# Side-chain swaps in a minibinder against a DUF3883 protein

The target was a DUF3883 domain-containing protein from Proteus mirabilis.

Target sequence: MDTSSNSPYDLECHKNNTFRRVEVKGTTTEGDAVYVTRNEVLSAHSAECETDLYIVNNIDIFLQKDGNYYANGGLVNIIKNWKPEEKCLEATVYRYHLSKR

Starting minibinder: GEKEIFKRNGITVYQRDDGKKVVRSTSPRAERAFIYLLLRDALKEAIEKGLSDEEAMKALIEKAHKNLGDEITITKKQLIQGFAYLKAEKILQ

The predicted pose of the binder on its target:
Amino acid sequence: MDTSSNSPYDLECHKNNTFRRVEVKGTTTEGDAVYVTRNEVLSAHSAECETDLYIVNNIDIFLQKDGNYYANGGLVNIIKNWKPEEKCLEATVYRYHLSKR
Amino acid sequence: GEKEIFKRNGITVYQRDDGKKVVRSTSPRAERAFIYLLLRDALKEAIEKGLSDEEAMKALIEKAHKNLGDEITITKKQLIQGFAYLKAEKILQ
């Protein structure tokens, strides 16, 4: 069992004695935007570990006769050493703290 | 009956007498994490066997159905993300 319960991006690249994190975002769209969490943004800015962002866009989802959805296609685009810029981010969900009113 | 075989982070996994695993969860977040781990294991196995994308997806779906029981389904969003991991892992390996 993977001991990391926090991250679906435990895909790792071990080259030149360097540990790197890989964040993966899939979409059926052309991939002009992807959704990221606050924790993913913070992790990407970490000085301890570089993060690469893999965007897999144009994934086709289709229903087979067995009643299950399947996927194919997908184009991979990579942003090495991803440092999400504030100008490229917009908030889509807020936590509203009632106790701070 | 069912016997509890794993409990972590709000996920409880039971094993039925037929050997099938059933997931019970106190939160959608814990449920998603378990589904991700199951899918990741299936994809890693598929890559080791050299399966095509289509073969890997079929194996993944079959393994998920075998292990998740009837109460948990893989959503389109989870499938999209699982397939994205397959594509990324093939490049990293």
């Amino acid at each position: 069992m993977d001991t990391s319960s926090n991250s679906p991006y435990d895909l790792e690249c071990h080259k030149n004695n360097t540990f790197r994190r890989v964040e993966v975002k899939g979409t059926t769209t052309e991939g002009d935007a992807v959704y990221v969490t606050r924790n993913e943004v913070l992790s990407a800015h970490s000085a301890e570990c570089e993060t690469d962002l893999y965007i897999v866009n144009n994934i086709d989802i289709f229903l087979q006769k067995d009643g299950n959805y399947y996927a194919n296609g997908g184009l991979v685009n990579i942003i090495k050493n991803w440092k999400p810029e504030e100008k490229c981010l917009e908030a889509t969900v807020y936590r509203y703290h009632l106790s701070k009113r | 009956g069912e016997k509890e075989i794993f409990k972590r982070n709000g996920i409880t996994v039971y094993q039925r007498d037929d050997g099938k695993k059933v997931v019970r969860s106190t939160s959608p977040r814990a449920e998603r994490a378990f589904i991700y781990l199951l899918l990741r294991d299936a994809l890693k196995e598929a890559i080791e066997k050299g399966l095509s994308d289509e073969e890997a997806m079929k194996a993944l779906i079959e393994k998920a159905h075998k292990n998740l029981g009837d109460e948990i389904t893989i959503t389109k969003k989870q499938l999209i993300q699982g397939f994205a991991y397959l594509k990324a892992e093939k490049i990293l390996q």

Nothing was measured at the bench: all structures and effects on binding are computed predictions.

## Helices 2 and 3 against the target's strands

The first variant made the swap Lys58Leu in binder helix 2, where the lysine lay against target Tyr70. It was far inferior to the starting design by the score and could not be placed reliably on the target. Lysine's long, flexible chain and charged tip may have suited this spot better than a branched hydrocarbon.

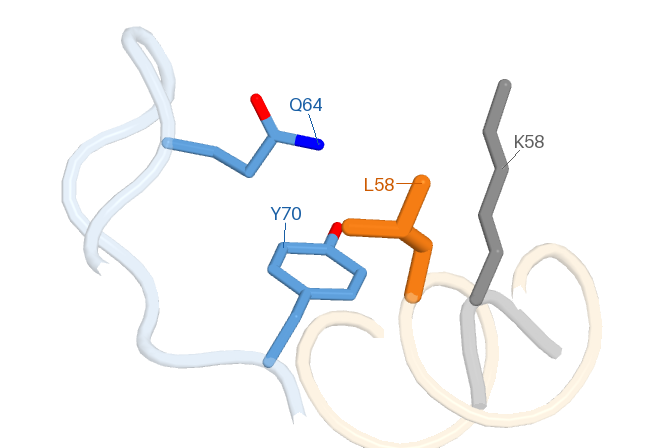
Lys58Leu overlaid on the earlier pose near target Gln64 and Tyr70, with the old side chain gray, the new one orange and target residues blue. Each close-up shows one of several predicted models, with close polar atoms joined by dashes; the description keeps to bonds found in a majority of the models.

Ile80Thr changed a helix 3 residue that rested on target Gly26, Thr27, Thr28 and Ile61. The variant underperformed badly in silico, and its pose was uncertain. Threonine is smaller and more polar, so it probably covered this patch poorly.

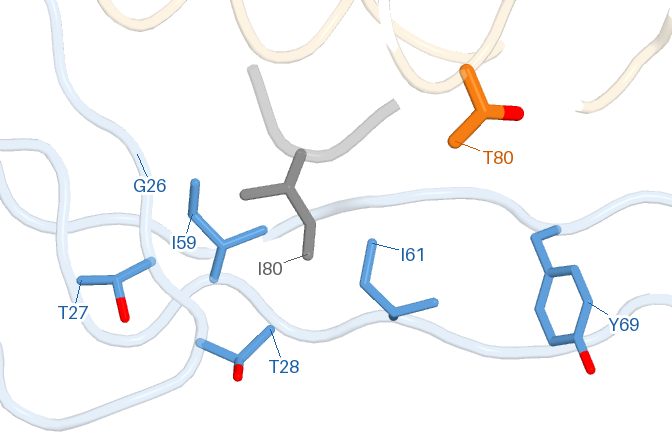
Ile80Thr overlaid on the earlier pose, with target Gly26, Thr27, Thr28 and Ile61.

Lys76Phe + Leu79Met altered two helix 3 residues: the lysine touched target Tyr69, and the leucine target Ile61, Tyr69, Tyr70 and Ala71. The pair roughly tied with the starting design, which remained the incumbent. Phe76 reached target Ile61 while Met79 let go of Ala71, possibly an even trade.

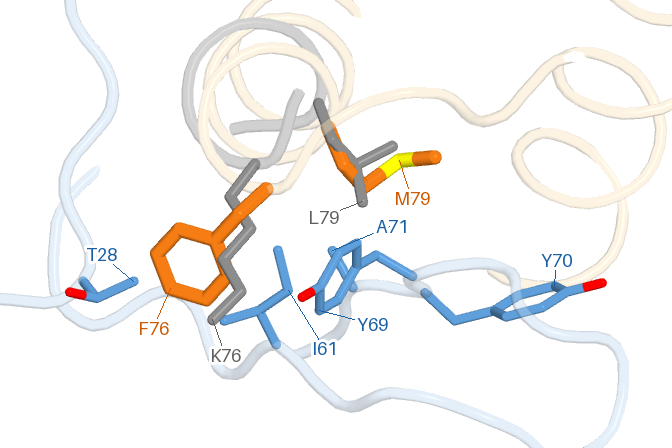
Lys76Phe + Leu79Met beside target Ile61, Tyr69, Tyr70 and Ala71.

Phe83Ile replaced the helix 3 ring lying across target Ile59, Ala71, Asn72 and Gly73. By the score it was far inferior. No dependable pose emerged, perhaps because a short, branched side chain could not span that surface.

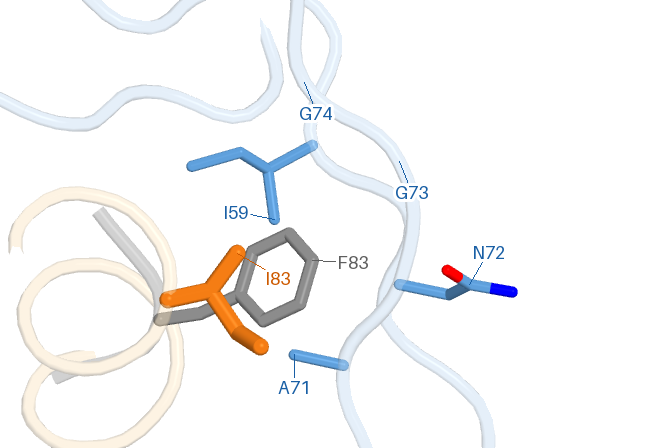
Phe83Ile beside target Ile59, Ala71, Asn72 and Gly73.

Leu79Met + Ala88Lys combined the swap beside target Ile61 with one farther along helix 3, where alanine met target Val24 and Tyr54. This variant underperformed heavily in silico and had no convincing placement. Since methionine had already been tolerated, the likelier cause was a long, charged lysine in a tight nonpolar space.

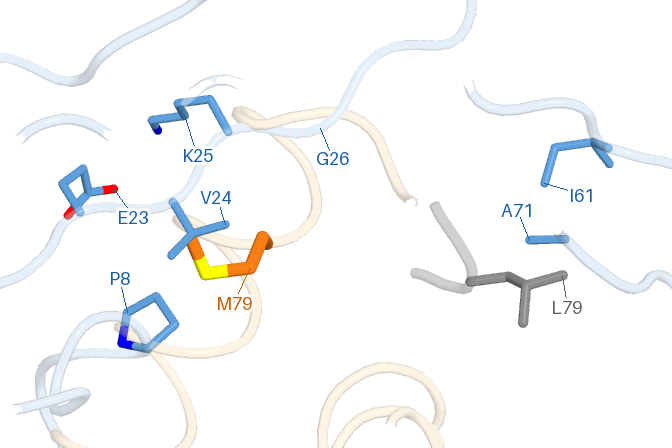
Leu79Met from the paired variant, overlaid on the earlier pose near target Ile61 and Ala71.

Leu79Met was then tried alone, replacing the leucine on target Ile61 and Tyr69 through Ala71. It outperformed the starting design in silico and became the incumbent. Met79 kept all those partners except Ala71, while binder Lys76 gained target Ile61, and binder Tyr36 and Tyr85 reached target Tyr9. Flexible methionine may have let the binder settle more closely. The result also singled out Ala88Lys as the damaging swap in the preceding pair.

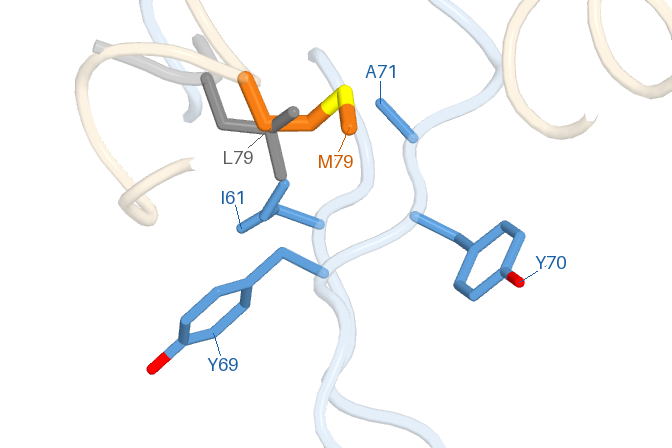
Leu79Met beside target Ile61, Tyr69, Tyr70 and Ala71.

## Helix 3 around target Val24 and Gly26

With Met79 carried forward, the next variant was Glu54Lys + Gln81Leu. Glu54 in helix 2 had no lasting target contact, whereas Gln81 in helix 3 hydrogen-bonded to the backbone of target Val24 and Gly26. The score was about unchanged. Leu81 lost those bonds and only grazed Val24, so the contacts did not explain the tie.

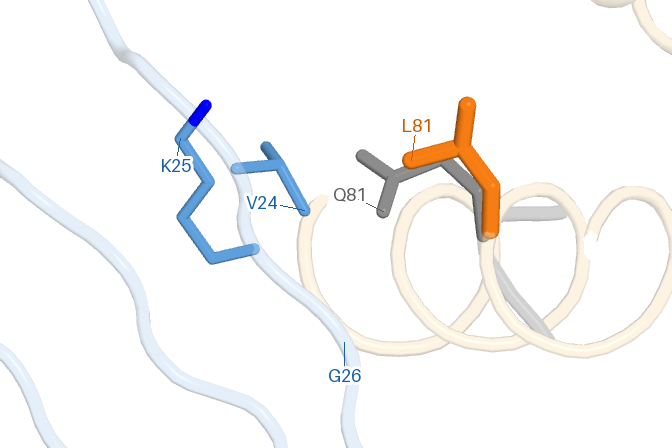
Gln81Leu beside target Val24, Lys25 and Gly26.

Ala88Pro returned to the alanine facing target Val24 and Tyr54. It proved far inferior to the incumbent by the score, with no trustworthy pose. Proline lacks the backbone hydrogen that a helix needs for its internal bonds, and it probably distorted helix 3.

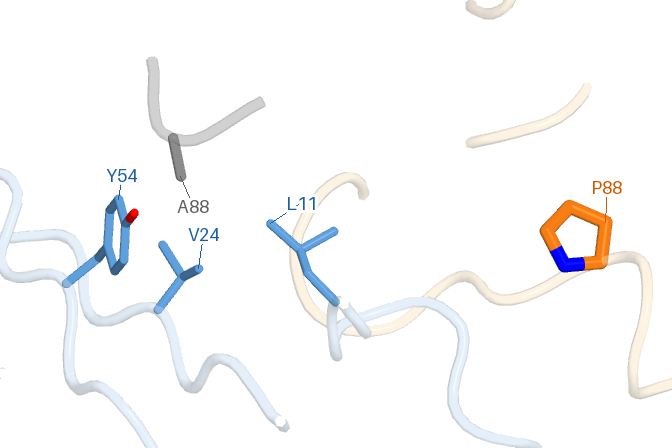
Ala88Pro overlaid on the earlier pose, with target Leu11, Val24 and Tyr54.

Ile80Trp + Ala84Ile enlarged two helix 3 residues, the first sitting on target Gly26, Thr28 and Ile61, the second on target Val56. In silico, the pair underperformed by a wide margin. The binder's position became uncertain. Added bulk plausibly held the helix off the target, though either swap could have been responsible.

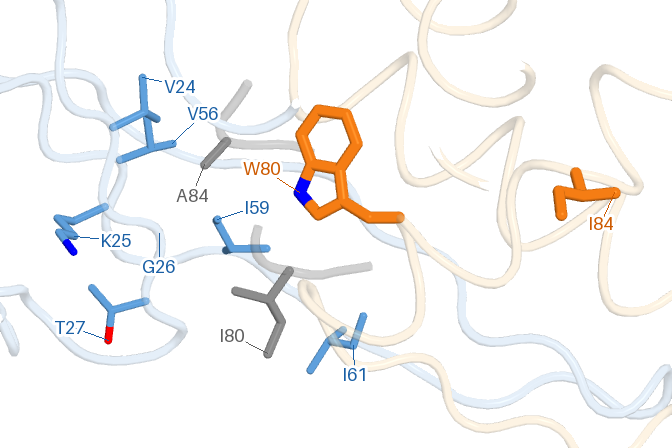
Ile80Trp + Ala84Ile overlaid on the earlier pose, with target Gly26, Val56, Ile59 and Ile61.

Glu89Arg reversed the charge of a helix 3 residue leaning on target Leu11. It came out level with the incumbent and was not kept. Arg89 only brushed Leu11, binder Tyr85 lost its hydrogen bond to target Tyr9 and its contact with Val24, and binder Ile80 gained target Thr27. Charge seemed to matter little beside this uncharged partner.

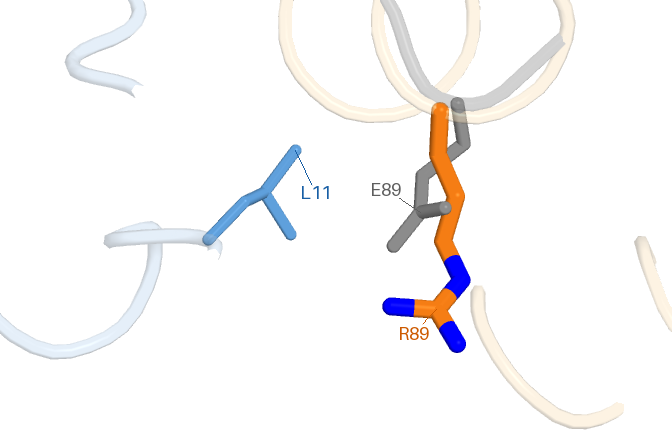
Glu89Arg beside target Leu11.

Ile74Asp + Ala84Gly changed a binder loop residue that skimmed target Tyr69, along with the alanine on target Val56. The variant was greatly inferior by the score and could not be positioned with confidence. Glycine removes the contacting methyl group and tends to loosen helices, while aspartate puts a charge near an aromatic ring; either might have hurt.

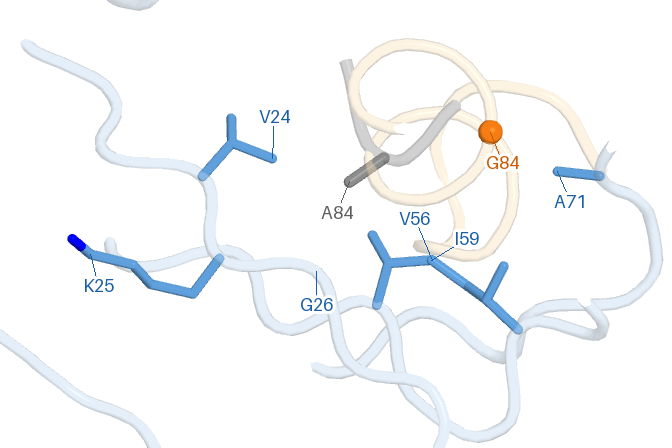
Ala84Gly overlaid on the earlier pose, with target Val24, Val56 and Ile59.

Ile80Glu revisited the isoleucine on target Gly26, Thr28 and Ile61. It underperformed severely in silico, again without a reliable pose. Burying a carboxylate there was probably costly. Together with the threonine and tryptophan variants, this suggested a site suited to a medium-sized hydrophobic side chain.

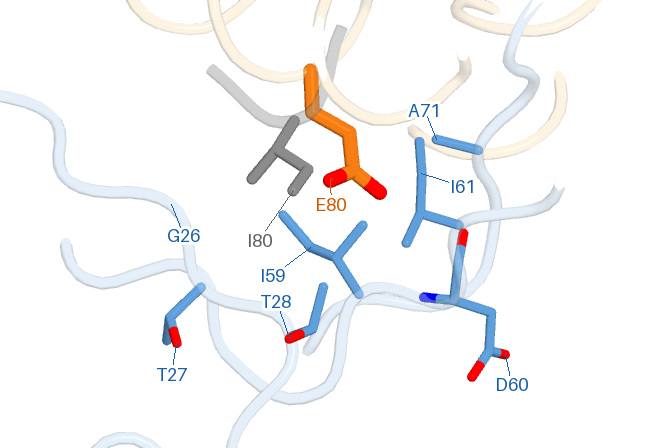
Ile80Glu overlaid on the earlier pose, with target Gly26, Thr28 and Ile61.

## The target's N-terminal segment

In Phe6Ile + Glu54Asp, the phenylalanine of binder strand 1 had touched target Met1, and the helix 2 glutamate had no steady partner. The variant matched the incumbent in silico and was set aside. Ile6 lost the Met1 contact, Asp54 lightly touched target Ala71 and Asn72, and binder Tyr85 stopped packing against target Tyr9. Contact with the target's very tip appeared dispensable.

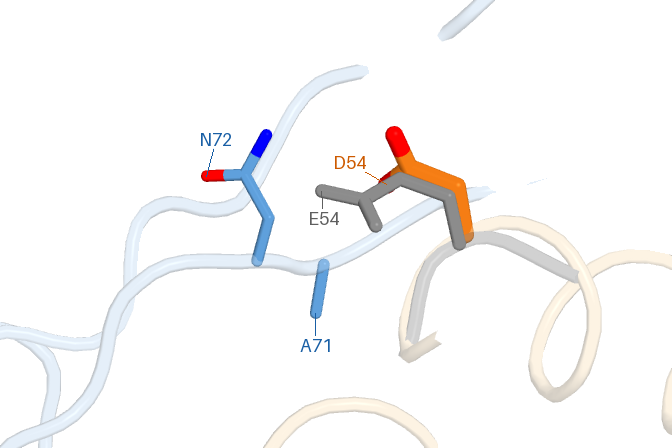
Glu54Asp beside target Ala71 and Asn72.

Arg8Phe + Tyr85Phe paired a strand 1 position lacking steady contact with a helix 3 tyrosine that lay against target Tyr9, Leu11 and Val24 and hydrogen-bonded to the backbone of Tyr9 and Asp10. The result was far inferior by the score. Phe85 retained only Leu11 and Phe8 found no partner, although binder Met57 gained target Tyr70. Losing the tyrosine hydroxyl was a likely cause, but neither swap was tested alone.

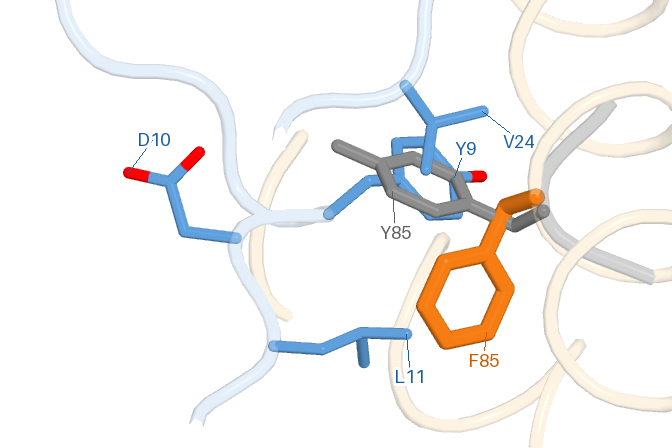
Tyr85Phe beside target Tyr9, Asp10, Leu11 and Val24.

Tyr36Lys + Gly82Ala replaced a helix 1 ring resting on target Pro8 and Tyr9, and a helix 3 glycine with no regular contact. Superior by the score, this variant became the incumbent, adding both swaps to Met79. Lys36 merely grazed target Ser7, and Ala82 stayed out of steady contact. Binder Leu92 gained target Cys13, while binder Lys87 lost its hydrogen bond to the backbone of target Gly73. These contacts hardly explained the gain. Alanine may have steadied helix 3, but the credit could not be divided.

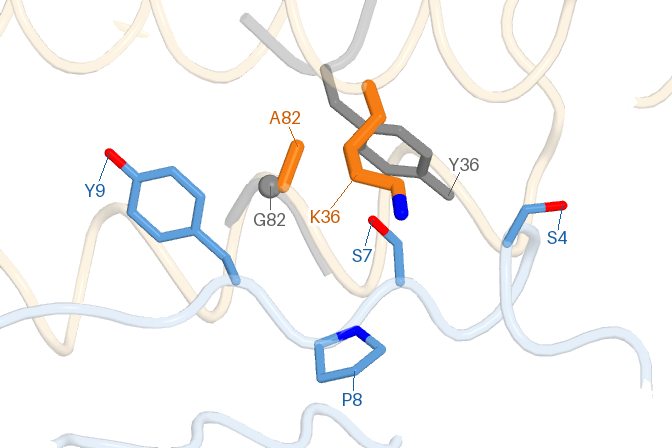
Tyr36Lys + Gly82Ala, with target Ser7, Pro8 and Tyr9.

## Helix 3 and the contacts flanking it

Thr73Ile + Phe83Met changed a binder loop residue without a steady partner and the ring on target Ile59, Ala71, Asn72 and Gly73. It performed on a par with the incumbent, which stayed. Ile73 made no lasting contact, and Met83 kept all the ring's partners but Gly73. Long, unbranched methionine apparently covered this surface better than isoleucine had.

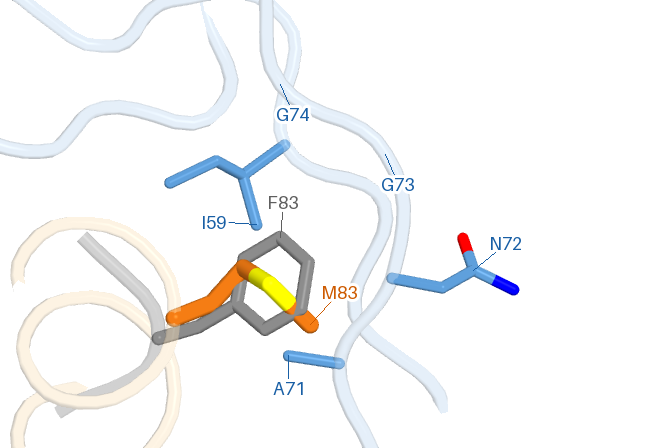
Phe83Met beside target Ile59, Ala71, Asn72 and Gly73.

Arg32Lys + His65Lys involved a helix 1 arginine with no stable contact and a helix 2 histidine that touched and hydrogen-bonded to target Asn68. The score scarcely moved, and the incumbent stood. Neither lysine engaged the target consistently, suggesting that the bond to Asn68 contributed little.

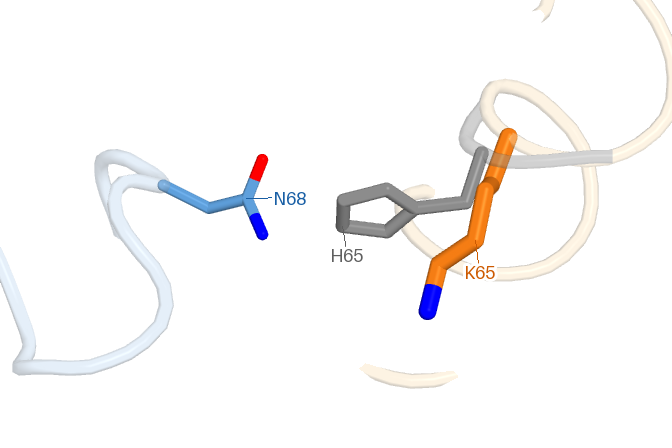
His65Lys beside target Asn68.

Arg32Lys + Thr73Ile brought together the helix 1 and loop swaps, at positions where neither old residue had a steady target partner. The combination outperformed the incumbent in silico and replaced it. Lys32 now formed salt bridges with target Glu23 and Glu40, and Ile73 brushed target Gly67. Binder Pro28 and Met79 picked up target Thr37 and Ile61, respectively, and binder Lys87 regained its bond to Gly73. Binder Arg40 and His65 lost hydrogen bonds to target Asp10 and Asn68, and binder Leu92 left Cys13. Charge pairing was a plausible benefit, yet Lys32 had made no such bridges in the preceding variant, so neither swap earned sole credit.

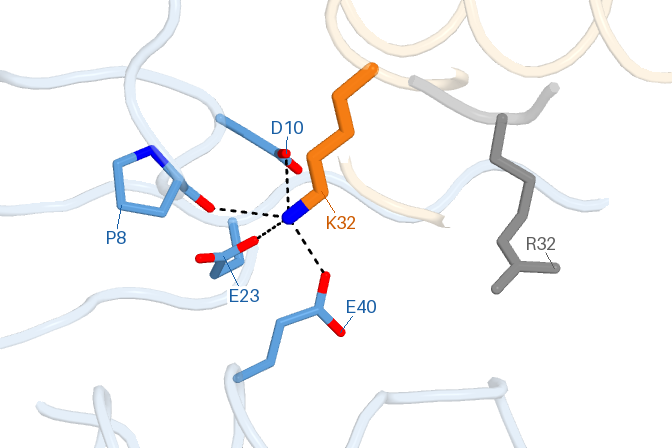
Arg32Lys near target Glu23 and Glu40, with the old binder overlaid on the new pose.

Ile91Ala shortened a residue near the end of helix 3 that sat against target Tyr54 and Val76. It was about equal by the score and was not adopted. Ala91 kept only faint contact with both, so packing at this edge seemed to add little.

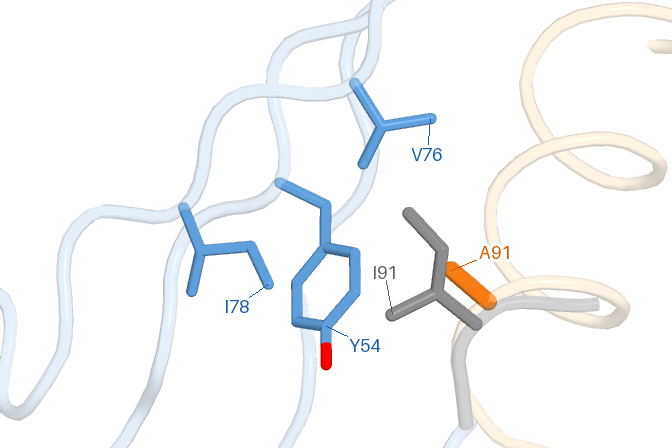
Ile91Ala beside target Tyr54, Val76 and Ile78.

## The whole interface

The best design carried Arg32Lys + Tyr36Lys + Thr73Ile + Leu79Met + Gly82Ala. It was far superior to the start by the score, and its interface was predicted with confidence.

Final sequence: GEKEIFKRNGITVYQRDDGKKVVRSTSPRAEKAFIKLLLRDALKEAIEKGLSDEEAMKALIEKAHKNLGDEIIITKKQMIQAFAYLKAEKILQ

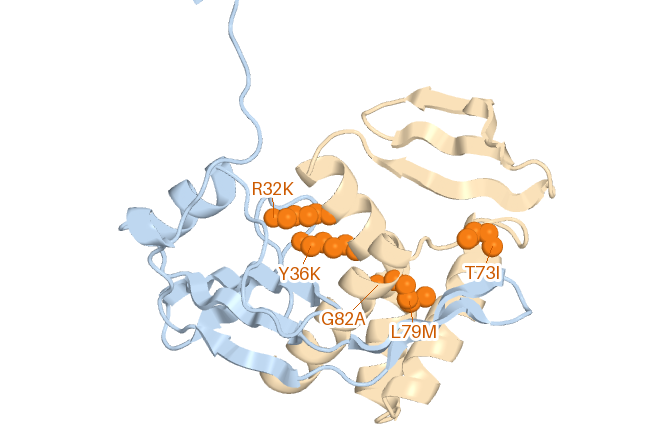
The final complex, with the target pale blue, the binder pale orange and side chains that differ from the start as orange spheres.

The predictions favored an intact binder helix 3 fitted closely to the target's strands. That meant flexible Met79 by target Ile61 and Tyr69, medium-sized hydrophobic Ile80 by target Gly26, and phenylalanine or methionine at 83 over target Ile59 and Ala71. They also favored keeping small alanines at 84 and 88, against target Val56 and Val24, and tyrosine at 85 by target Leu11, although the evidence at 84 and 85 came only from paired swaps. Binder Lys32, facing target Glu23 and Glu40, was favored together with Ile73, as was Lys36 with Ala82.

Binder positions 54, 81, 89 and 91 tolerated the swaps tried. The predictions argued against leucine in place of Lys58, polar or charged residues at 80, isoleucine at 83, and lysine or proline at 88, and more tentatively against tryptophan at 80, resizing Ala84 or removing the Tyr85 hydroxyl.